Target, an anti-sigma factor antagonist from Victivallales (possibly a single domain of it): MEISFSEQDGVTVAALSGRLDSATSGEAQQALTSGLDGCGRLLLDLEKVAYVSSAGLRVFLMLAKQSRAAGGRLALCSLAPEVKEVFDISGFTALFMLLPDRVSGLNALSD

Starting design, a 73-residue minibinder: QNSPEKPFSEKYFPSLKDYLSFVINYLEDAIKDIEIEIEESKKSDKEFYKELKELRKKTKKNAKIAKKLYKQQ

This is the structural model for those sequences.
């Protein structure tokens, strides 16, 4: 799992690539929670994420918890159909702001 | 322990029964994690706690549906 950070329009963008599973979730959680520190707006770009396990869903849950505690905003974008299915079947779709692409995600987190 | 590393799509399984077994196990693991977070958020974040209870309800409903369909295969 590779994660790259950038900033665009006052939004921290984390682009994830690969698989988010039990082997990668601990490192991903640590990196992403560090990206929330001092930042009120985080966009997770999942365009290159091929698979999310139940351990991966827990990472997103912990980020939502941390974002709420910090008064921040969190959005996810560019979910592949199989990853969107995970969110739909698990019920996680309702817990998150999901946008179709990076542009819409940035707009949702900007004024 | 997580579900197998297969894409979440029926086309990657030899049968609907195999896919449903995977979905059931996946959802049961997710429910365990949700229940941990419900207990941890109970006193610290009442709004999140309420959202997690709704999430658990939806996830359990979907697991029940998947189990019913599995029995029909």
């Amino acid at each position: 799992m590779e994660i790259s950070f950038s900033e665009q329009d006052g939004v921290t963008v984390a682009a994830l690539s690969g698989r988010l599973d039990s082997a990668t979730s601990g490192e991903a959680q640590q990196a992403l929670t560090s990206g929330l520190d001092g930042c009120g707006r985080l966009l997770l770009d999942l365009e290159k994420v091929a698979y999310v396990s139940s351990a991966g869903l827990r990472v997103f849950l912990m980020l939502a918890k941390q974002s709420r505690a910090a008064g921040g905003r969190l959005a996810l974008c560019s979910l592949a159909p199989e990853v969107k299915e995970v969110f739909d079947i698990s019920g996680f779709t309702a817990l998150f702001m999901l946008l179709p692409d990076r542009v819409s995600g940035l707009n949702a987190l900007s004024d | 322990q997580n579900s197998p590393e297969k894409p979440f799509s029926e086309k990657y399984f030899p049968s609907l029964k195999d896919y449903l077994s995977f979905v059931i196990n996946y959802l049961e693991d997710a429910i365990k994690d949700i229940e941990i977070e419900i207990e941890e958020s109970k006193k610290s974040d009442k709004e999140f706690y309420k959202e997690l209870k709704e999430l658990r309800k939806k996830t359990k409903k979907n697991a029940k549906i998947a189990k019913k369909l599995y029995k029909q295969q």

The site on the target was mostly helical. It combined nonpolar residues (Leu57, Leu61, Val86, Ile89, Phe92 and Leu95) with the basic Arg58, Lys65 and Arg68 and the acidic Glu82 and Glu85. The binder met it with two helices and an N-terminal loop.

All structures and binding outcomes here were predicted by computation, and none came from an assay. Each round made one mutation in the working design, meaning the best binder so far, and was judged against it.

## Round 1: F48L

Phe48, in the binder's second helix, lay against target Leu61, Lys65 and Arg68. With F48L, the binder was predicted to bind more weakly than the starting design, which was retained. Leu48 reached only Lys65. A broad aromatic ring can cover the long hydrocarbon stems of lysine and arginine, and leucine was probably too small to do the same.

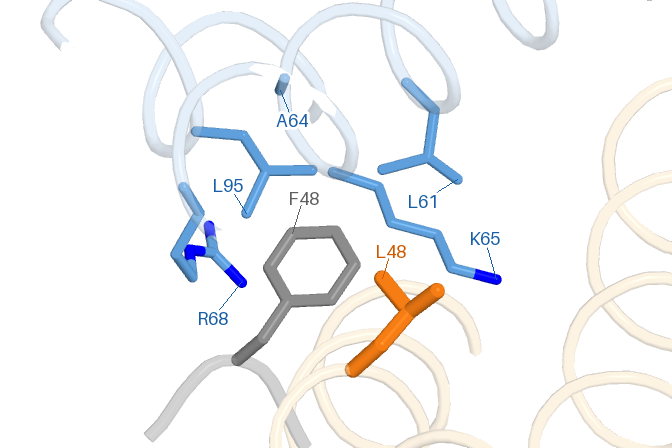
F48L near target Leu61, Ala64, Lys65, Arg68 and Leu95, with the old side chain gray, the new one orange and target residues blue. In every panel, a dashed line is a polar contact in that particular model; the discussion ignores those that don't recur across predictions.

## Round 2: E47K

Glu47, also in the second helix, only grazed target Arg68. Predicted binding was enhanced by E47K, and the variant became the working design. Lys47 had no lasting contact with the target, but binder Phe48 gained packing on target Ala64, and binder Glu51 on Arg68. The benefit was probably indirect, perhaps a change in how these neighbors settled.

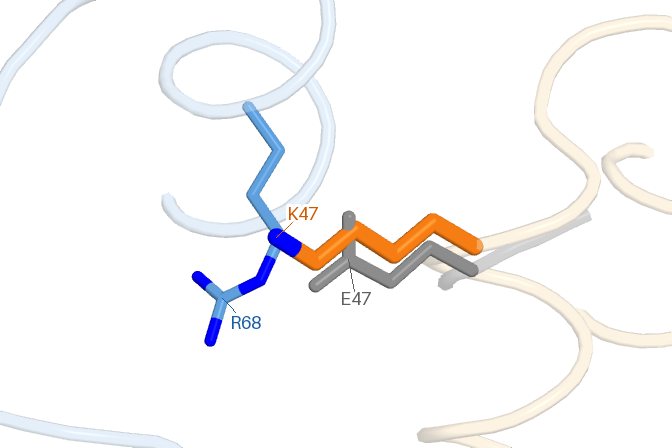
E47K beside target Arg68.

## Round 3: D33H

Asp33, in the binder's first helix, rested on target Arg58 and formed a salt bridge with it. In the prediction, binding of the D33H variant was essentially unchanged, so it was not adopted. His33 packed on target Ser54, Ala55 and Arg58. Binder Glu40 picked up a salt bridge to Arg58, while both it and binder Glu37 lost theirs to target Lys65. In this background, wider packing may have offset the lost charge pairs.

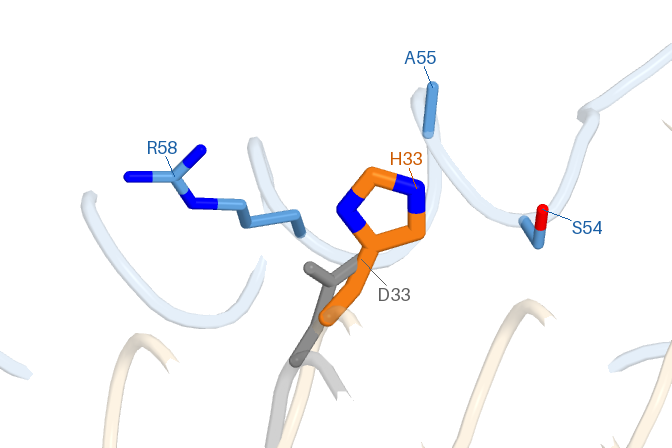
D33H with target Ser54, Ala55 and Arg58.

## Round 4: N62Y

Asn62, in the second helix, made a hydrogen bond to the backbone of target Ile89. N62Y brought a loss in predicted affinity and was dropped. Tyr62 leaned on target Ile89 and Ser90 without that bond. An exposed backbone group needs a partner at the right distance and angle, which the short amide apparently supplied and the long ring could not.

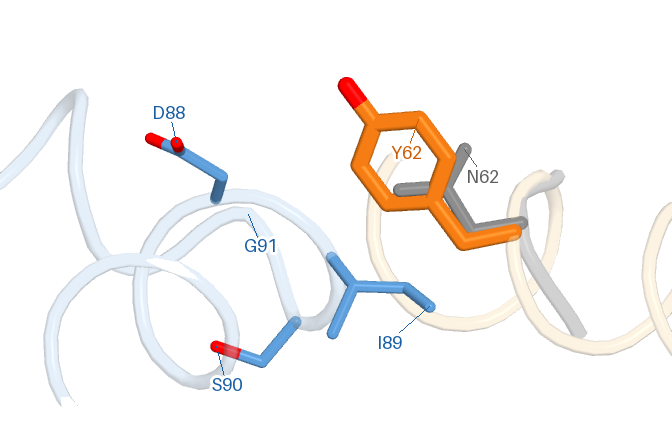
N62Y with target Asp88, Ile89, Ser90 and Gly91.

## Round 5: L55D

Leu55, in the second helix, sat against target Gly91, Phe92 and Leu95. The L55D binder was expected to bind far more weakly than the working design and was discarded. Its placement on the target was too uncertain to assign contacts. Aspartate probably lost leucine's close fit to this nonpolar patch, while adding a charge that is costly to remove from water.

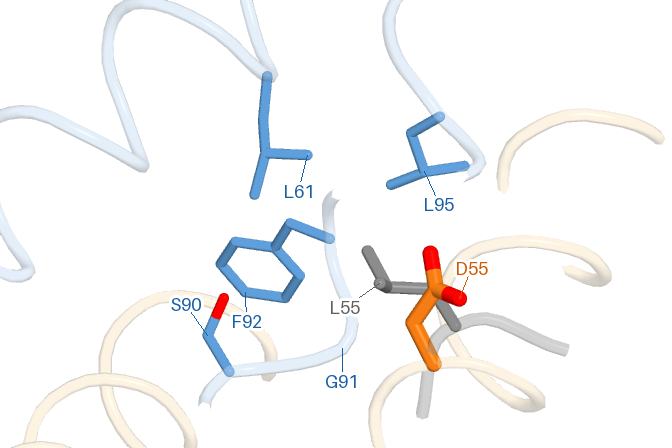
L55D near target Leu61, Ser90, Gly91, Phe92 and Leu95.

## Round 6: L27K

Leu27, in the first helix, covered target Ile89 and Ser90. Modelled binding was greatly diminished by L27K, and the leucine stayed. No reliable bound arrangement emerged for this variant. The likely difficulty was that lysine brought a charge to a surface that offered no acidic partner, in place of a compact hydrophobic contact.

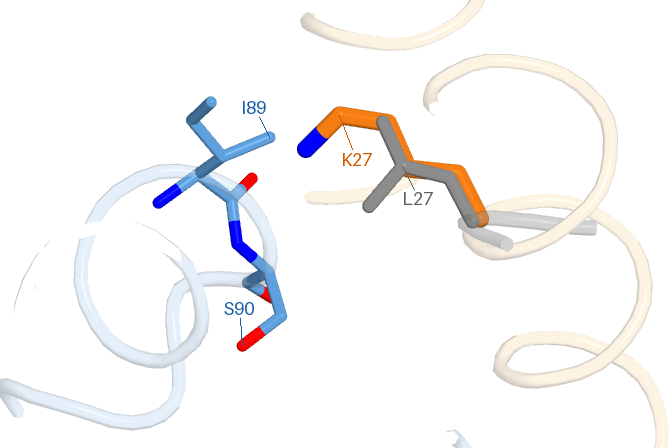
L27K laid onto the earlier design's pose, with target Ile89 and Ser90.

## Round 7: E5R

Glu5, in the binder's N-terminal loop, formed a salt bridge with target Arg19. The E5R variant was computed to bind about as well and was not kept. Arg5 hardly reached Arg19. Even reversing the charge had little effect, suggesting that the pair contributed little, as is common for exposed salt bridges on loops.

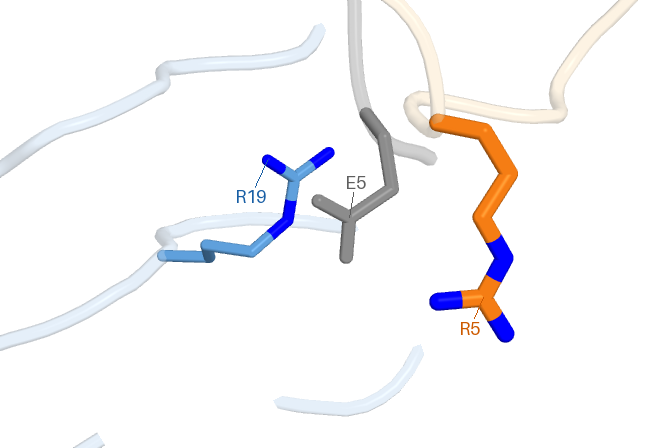
E5R beside target Arg19.

## Round 8: L55F

This round returned to binder Leu55 and its contacts with target Gly91, Phe92 and Leu95. L55F gave a large loss in predicted affinity and was set aside. Phe55 kept all three partners and added target Ser90, but contacts shifted elsewhere: binder Phe48 left target Ala64, and binder Phe8 moved from target Ile89 to Glu82. The larger ring may have forced the binder to sit differently. Being hydrophobic was evidently not enough here.

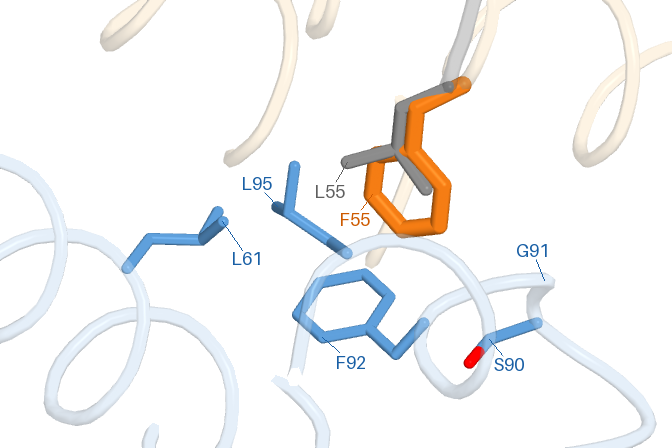
L55F near target Leu61, Ser90, Gly91, Phe92 and Leu95.

## Round 9: P7L

Pro7, in the N-terminal loop, touched target Glu82. Predicted binding was largely unaffected by P7L, so the working design stood. Leu7 packed on target Glu85 and Ile89, while binder Phe8 lost Ile89. Among other shifts, binder Tyr19 gained a hydrogen bond to Glu85. The loop seemed to exchange one set of contacts for another of similar value.

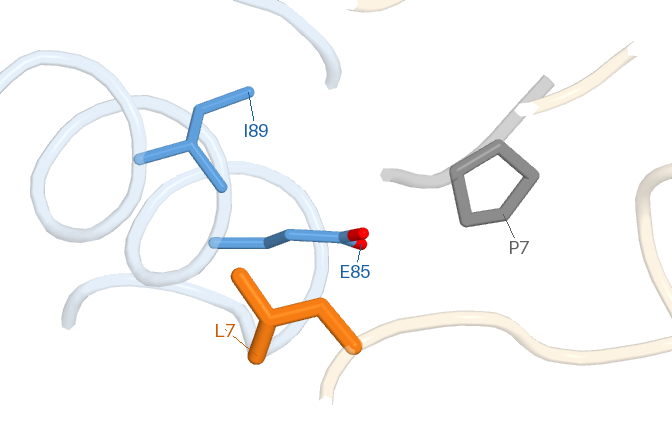
P7L with target Glu85 and Ile89, the old binder laid onto the new pose.

## Round 10: Y12Q

Tyr12, another binder loop residue, made only glancing contact with target Glu82. The Y12Q variant showed improved binding in the model, and the working design became E47K/Y12Q.

Gln12 was just as marginal a contact. Binder Phe8 moved from target Ile89 to Glu82, binder Val23 met Ile89, and binder Tyr19 formed a hydrogen bond with target Glu85. Glutamine may have let the loop settle more comfortably, but these shifts had also appeared with L55F, so they could not explain the gain alone.

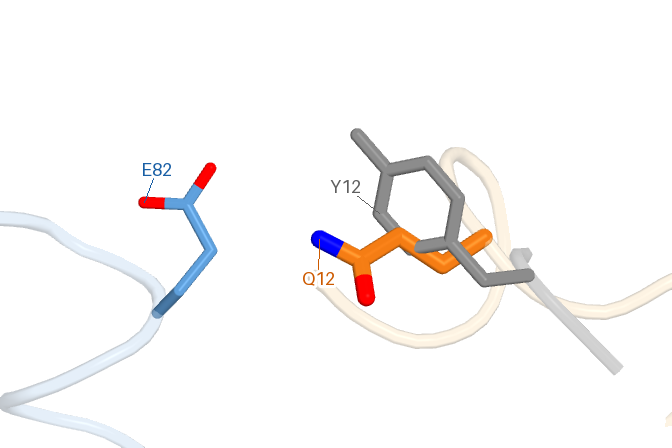
Y12Q beside target Glu82.

## Round 11: A30L

Ala30, in the first helix, just brushed target Ser54. A30L produced a loss in computed affinity and was not carried forward. Leu30 reached target Ser54, Leu57, Ser90 and Phe92, but binder Ile34 lost Phe92 and binder Asp33 lost a hydrogen bond to Ser54. The added bulk probably crowded its neighbors, so touching more of the target did not mean fitting it better.

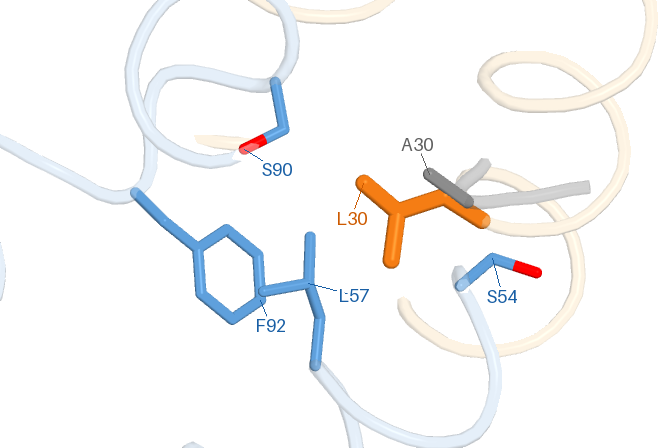
A30L with target Ser54, Leu57, Ser90 and Phe92.

## Round 12: Y19W

Tyr19, in the first helix, both packed on target Glu85 and made a hydrogen bond to it. With Y19W, the binder was predicted to bind more weakly than the working design, and tyrosine was retained. Trp19 scarcely met Glu85. Tyrosine's hydroxyl is a good donor to a carboxylate, and tryptophan's ring NH, set at a different place and angle, apparently could not substitute.

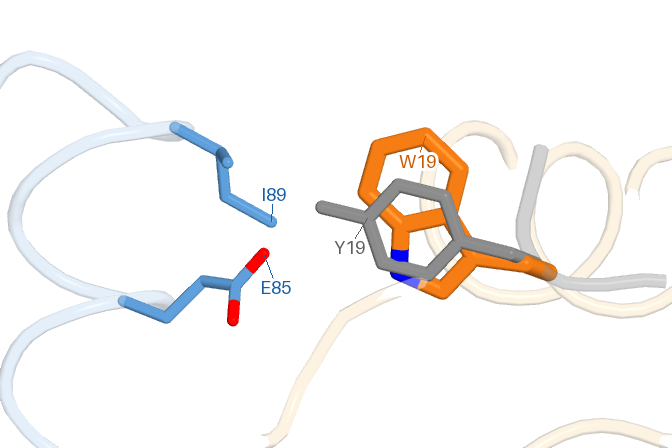
Y19W with target Glu85 and Ile89.

## Round 13: D33H

D33H was tried again, now with Y12Q present. Here binder Asp33 made a hydrogen bond to target Ser54 and packed on Arg58, without a salt bridge. Predicted binding was enhanced, and the working design became E47K/Y12Q/D33H.

His33 again lay across target Ser54, Ala55 and Arg58, and binder Ser44 gained a hydrogen bond to target Lys65. Unlike in round 3, no salt bridges were given up, which may be why the same packing now paid off. A mutation's value can depend on the rest of the design.

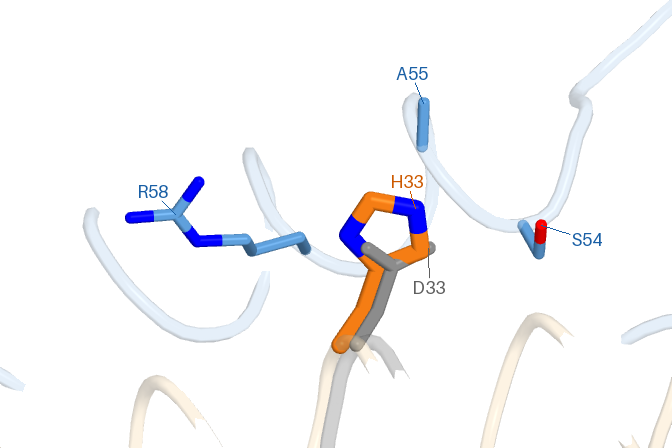
D33H with target Ser54, Ala55 and Arg58.

## Round 14: S41E

Ser41, in the first helix, lay just within reach of target Lys65. Modelled binding of the S41E variant was severely impaired, and it was discarded. Glu41 packed on Lys65 and formed a salt bridge with it, while that lysine lost its hydrogen bonds with binder Glu40 and Ser44. Crowding near the already acidic Glu37 and Glu40 may have contributed, but the contacts did not account for so large a loss.

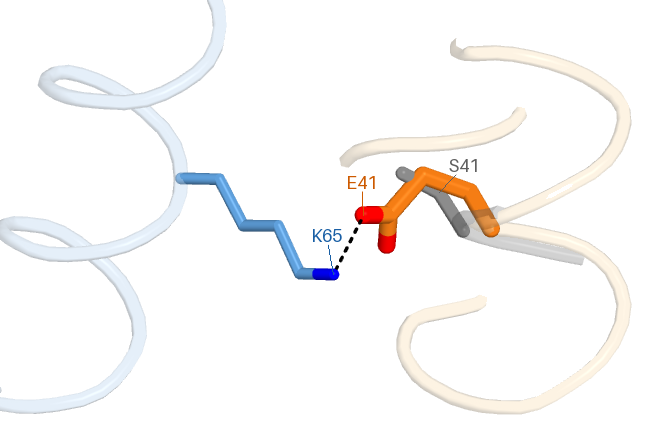
S41E beside target Lys65.

## Round 15: I34R

Ile34, in the first helix, rested on target Phe92. I34R gave no appreciable change in predicted affinity and was not adopted. Arg34 packed on Phe92 and also target Leu61, while binder Glu37 lost Leu61 and binder His33 lost target Arg58. Arginine's hydrocarbon stem probably stood in for isoleucine, with its charged tip free to reach water.

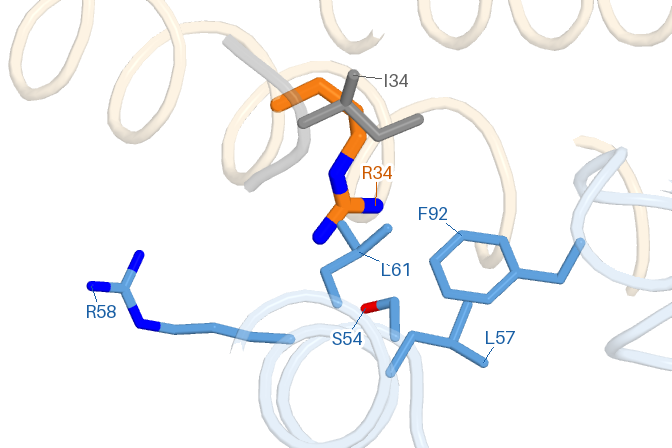
I34R near target Ser54, Leu57, Arg58, Leu61 and Phe92.

## Round 16: L55A

In the current working design, binder Leu55 packed on target Gly91 and Phe92. The L55A binder was expected to bind far more weakly, so leucine remained. Ala55 touched only target Leu95, and polar contacts with the target's basic residues were reshuffled. A methyl group probably left the space over Gly91 and Phe92 unfilled. Together with L55D and L55F, this pointed to a need for both nonpolar character and a particular size.

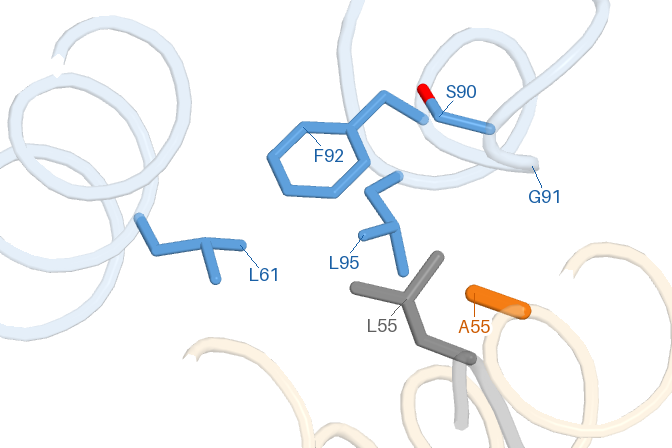
L55A near target Leu61, Ser90, Gly91, Phe92 and Leu95.

## Round 17: L52M

Leu52, in the second helix, lay on target Leu61. Computed binding was about the same with L52M, and the mutation was not kept. Met52 held the same contact. Binder Phe48 gained Leu61 as binder Glu37 lost it, and the hydrogen bonds from binder Glu40 and Ser44 to target Lys65 disappeared. Methionine, flexible and similar in volume, seemed an adequate replacement.

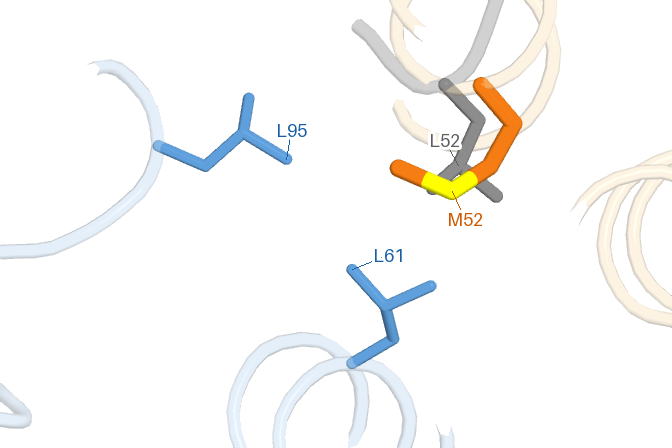
L52M with target Leu61 and Leu95.

## The resulting design

The best design overall carried Y12Q/D33H/E47K: QNSPEKPFSEKQFPSLKDYLSFVINYLEDAIKHIEIEIEESKKSDKKFYKELKELRKKTKKNAKIAKKLYKQQ

It was predicted to bind far better than the starting design, with a confidently modelled interface. Of its three new residues, only His33 packed directly on the target.

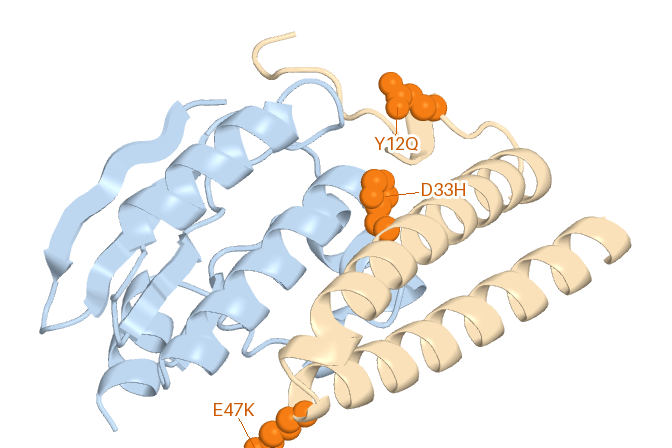
The whole final complex, with the target pale blue, the binder pale orange and the side chains that differ from the start shown as orange spheres.

## What this target wants from a binder

The predictions favored well-fitted nonpolar side chains over the target's Ile89 to Phe92 stretch, above all binder Leu27 and Leu55. They also favored a broad ring at binder position 48, against target Lys65 and Arg68, and, once Gln12 was present, histidine at 33 across target Ser54, Ala55 and Arg58.

Among polar contacts, they favored binder Asn62 bonding to the backbone of target Ile89, and binder Tyr19 bonding to target Glu85. Binder Tyr26 bonded to the backbone of target Val52 and Ser53, while binder Glu37, Glu40 and Glu51 paired with target Arg58 and Arg68, though these four were never mutated. At the margins, Gln12 and Lys47 were preferred for reasons that remained unclear, and binder positions 5, 7, 34 and 52 tolerated the replacements tried.

The predictions argued against putting charge at binder position 27 or 55, enlarging or shrinking Leu55, and replacing the small Ala30 or Ser41 with bulkier residues, even when these brought extra packing or a new salt bridge.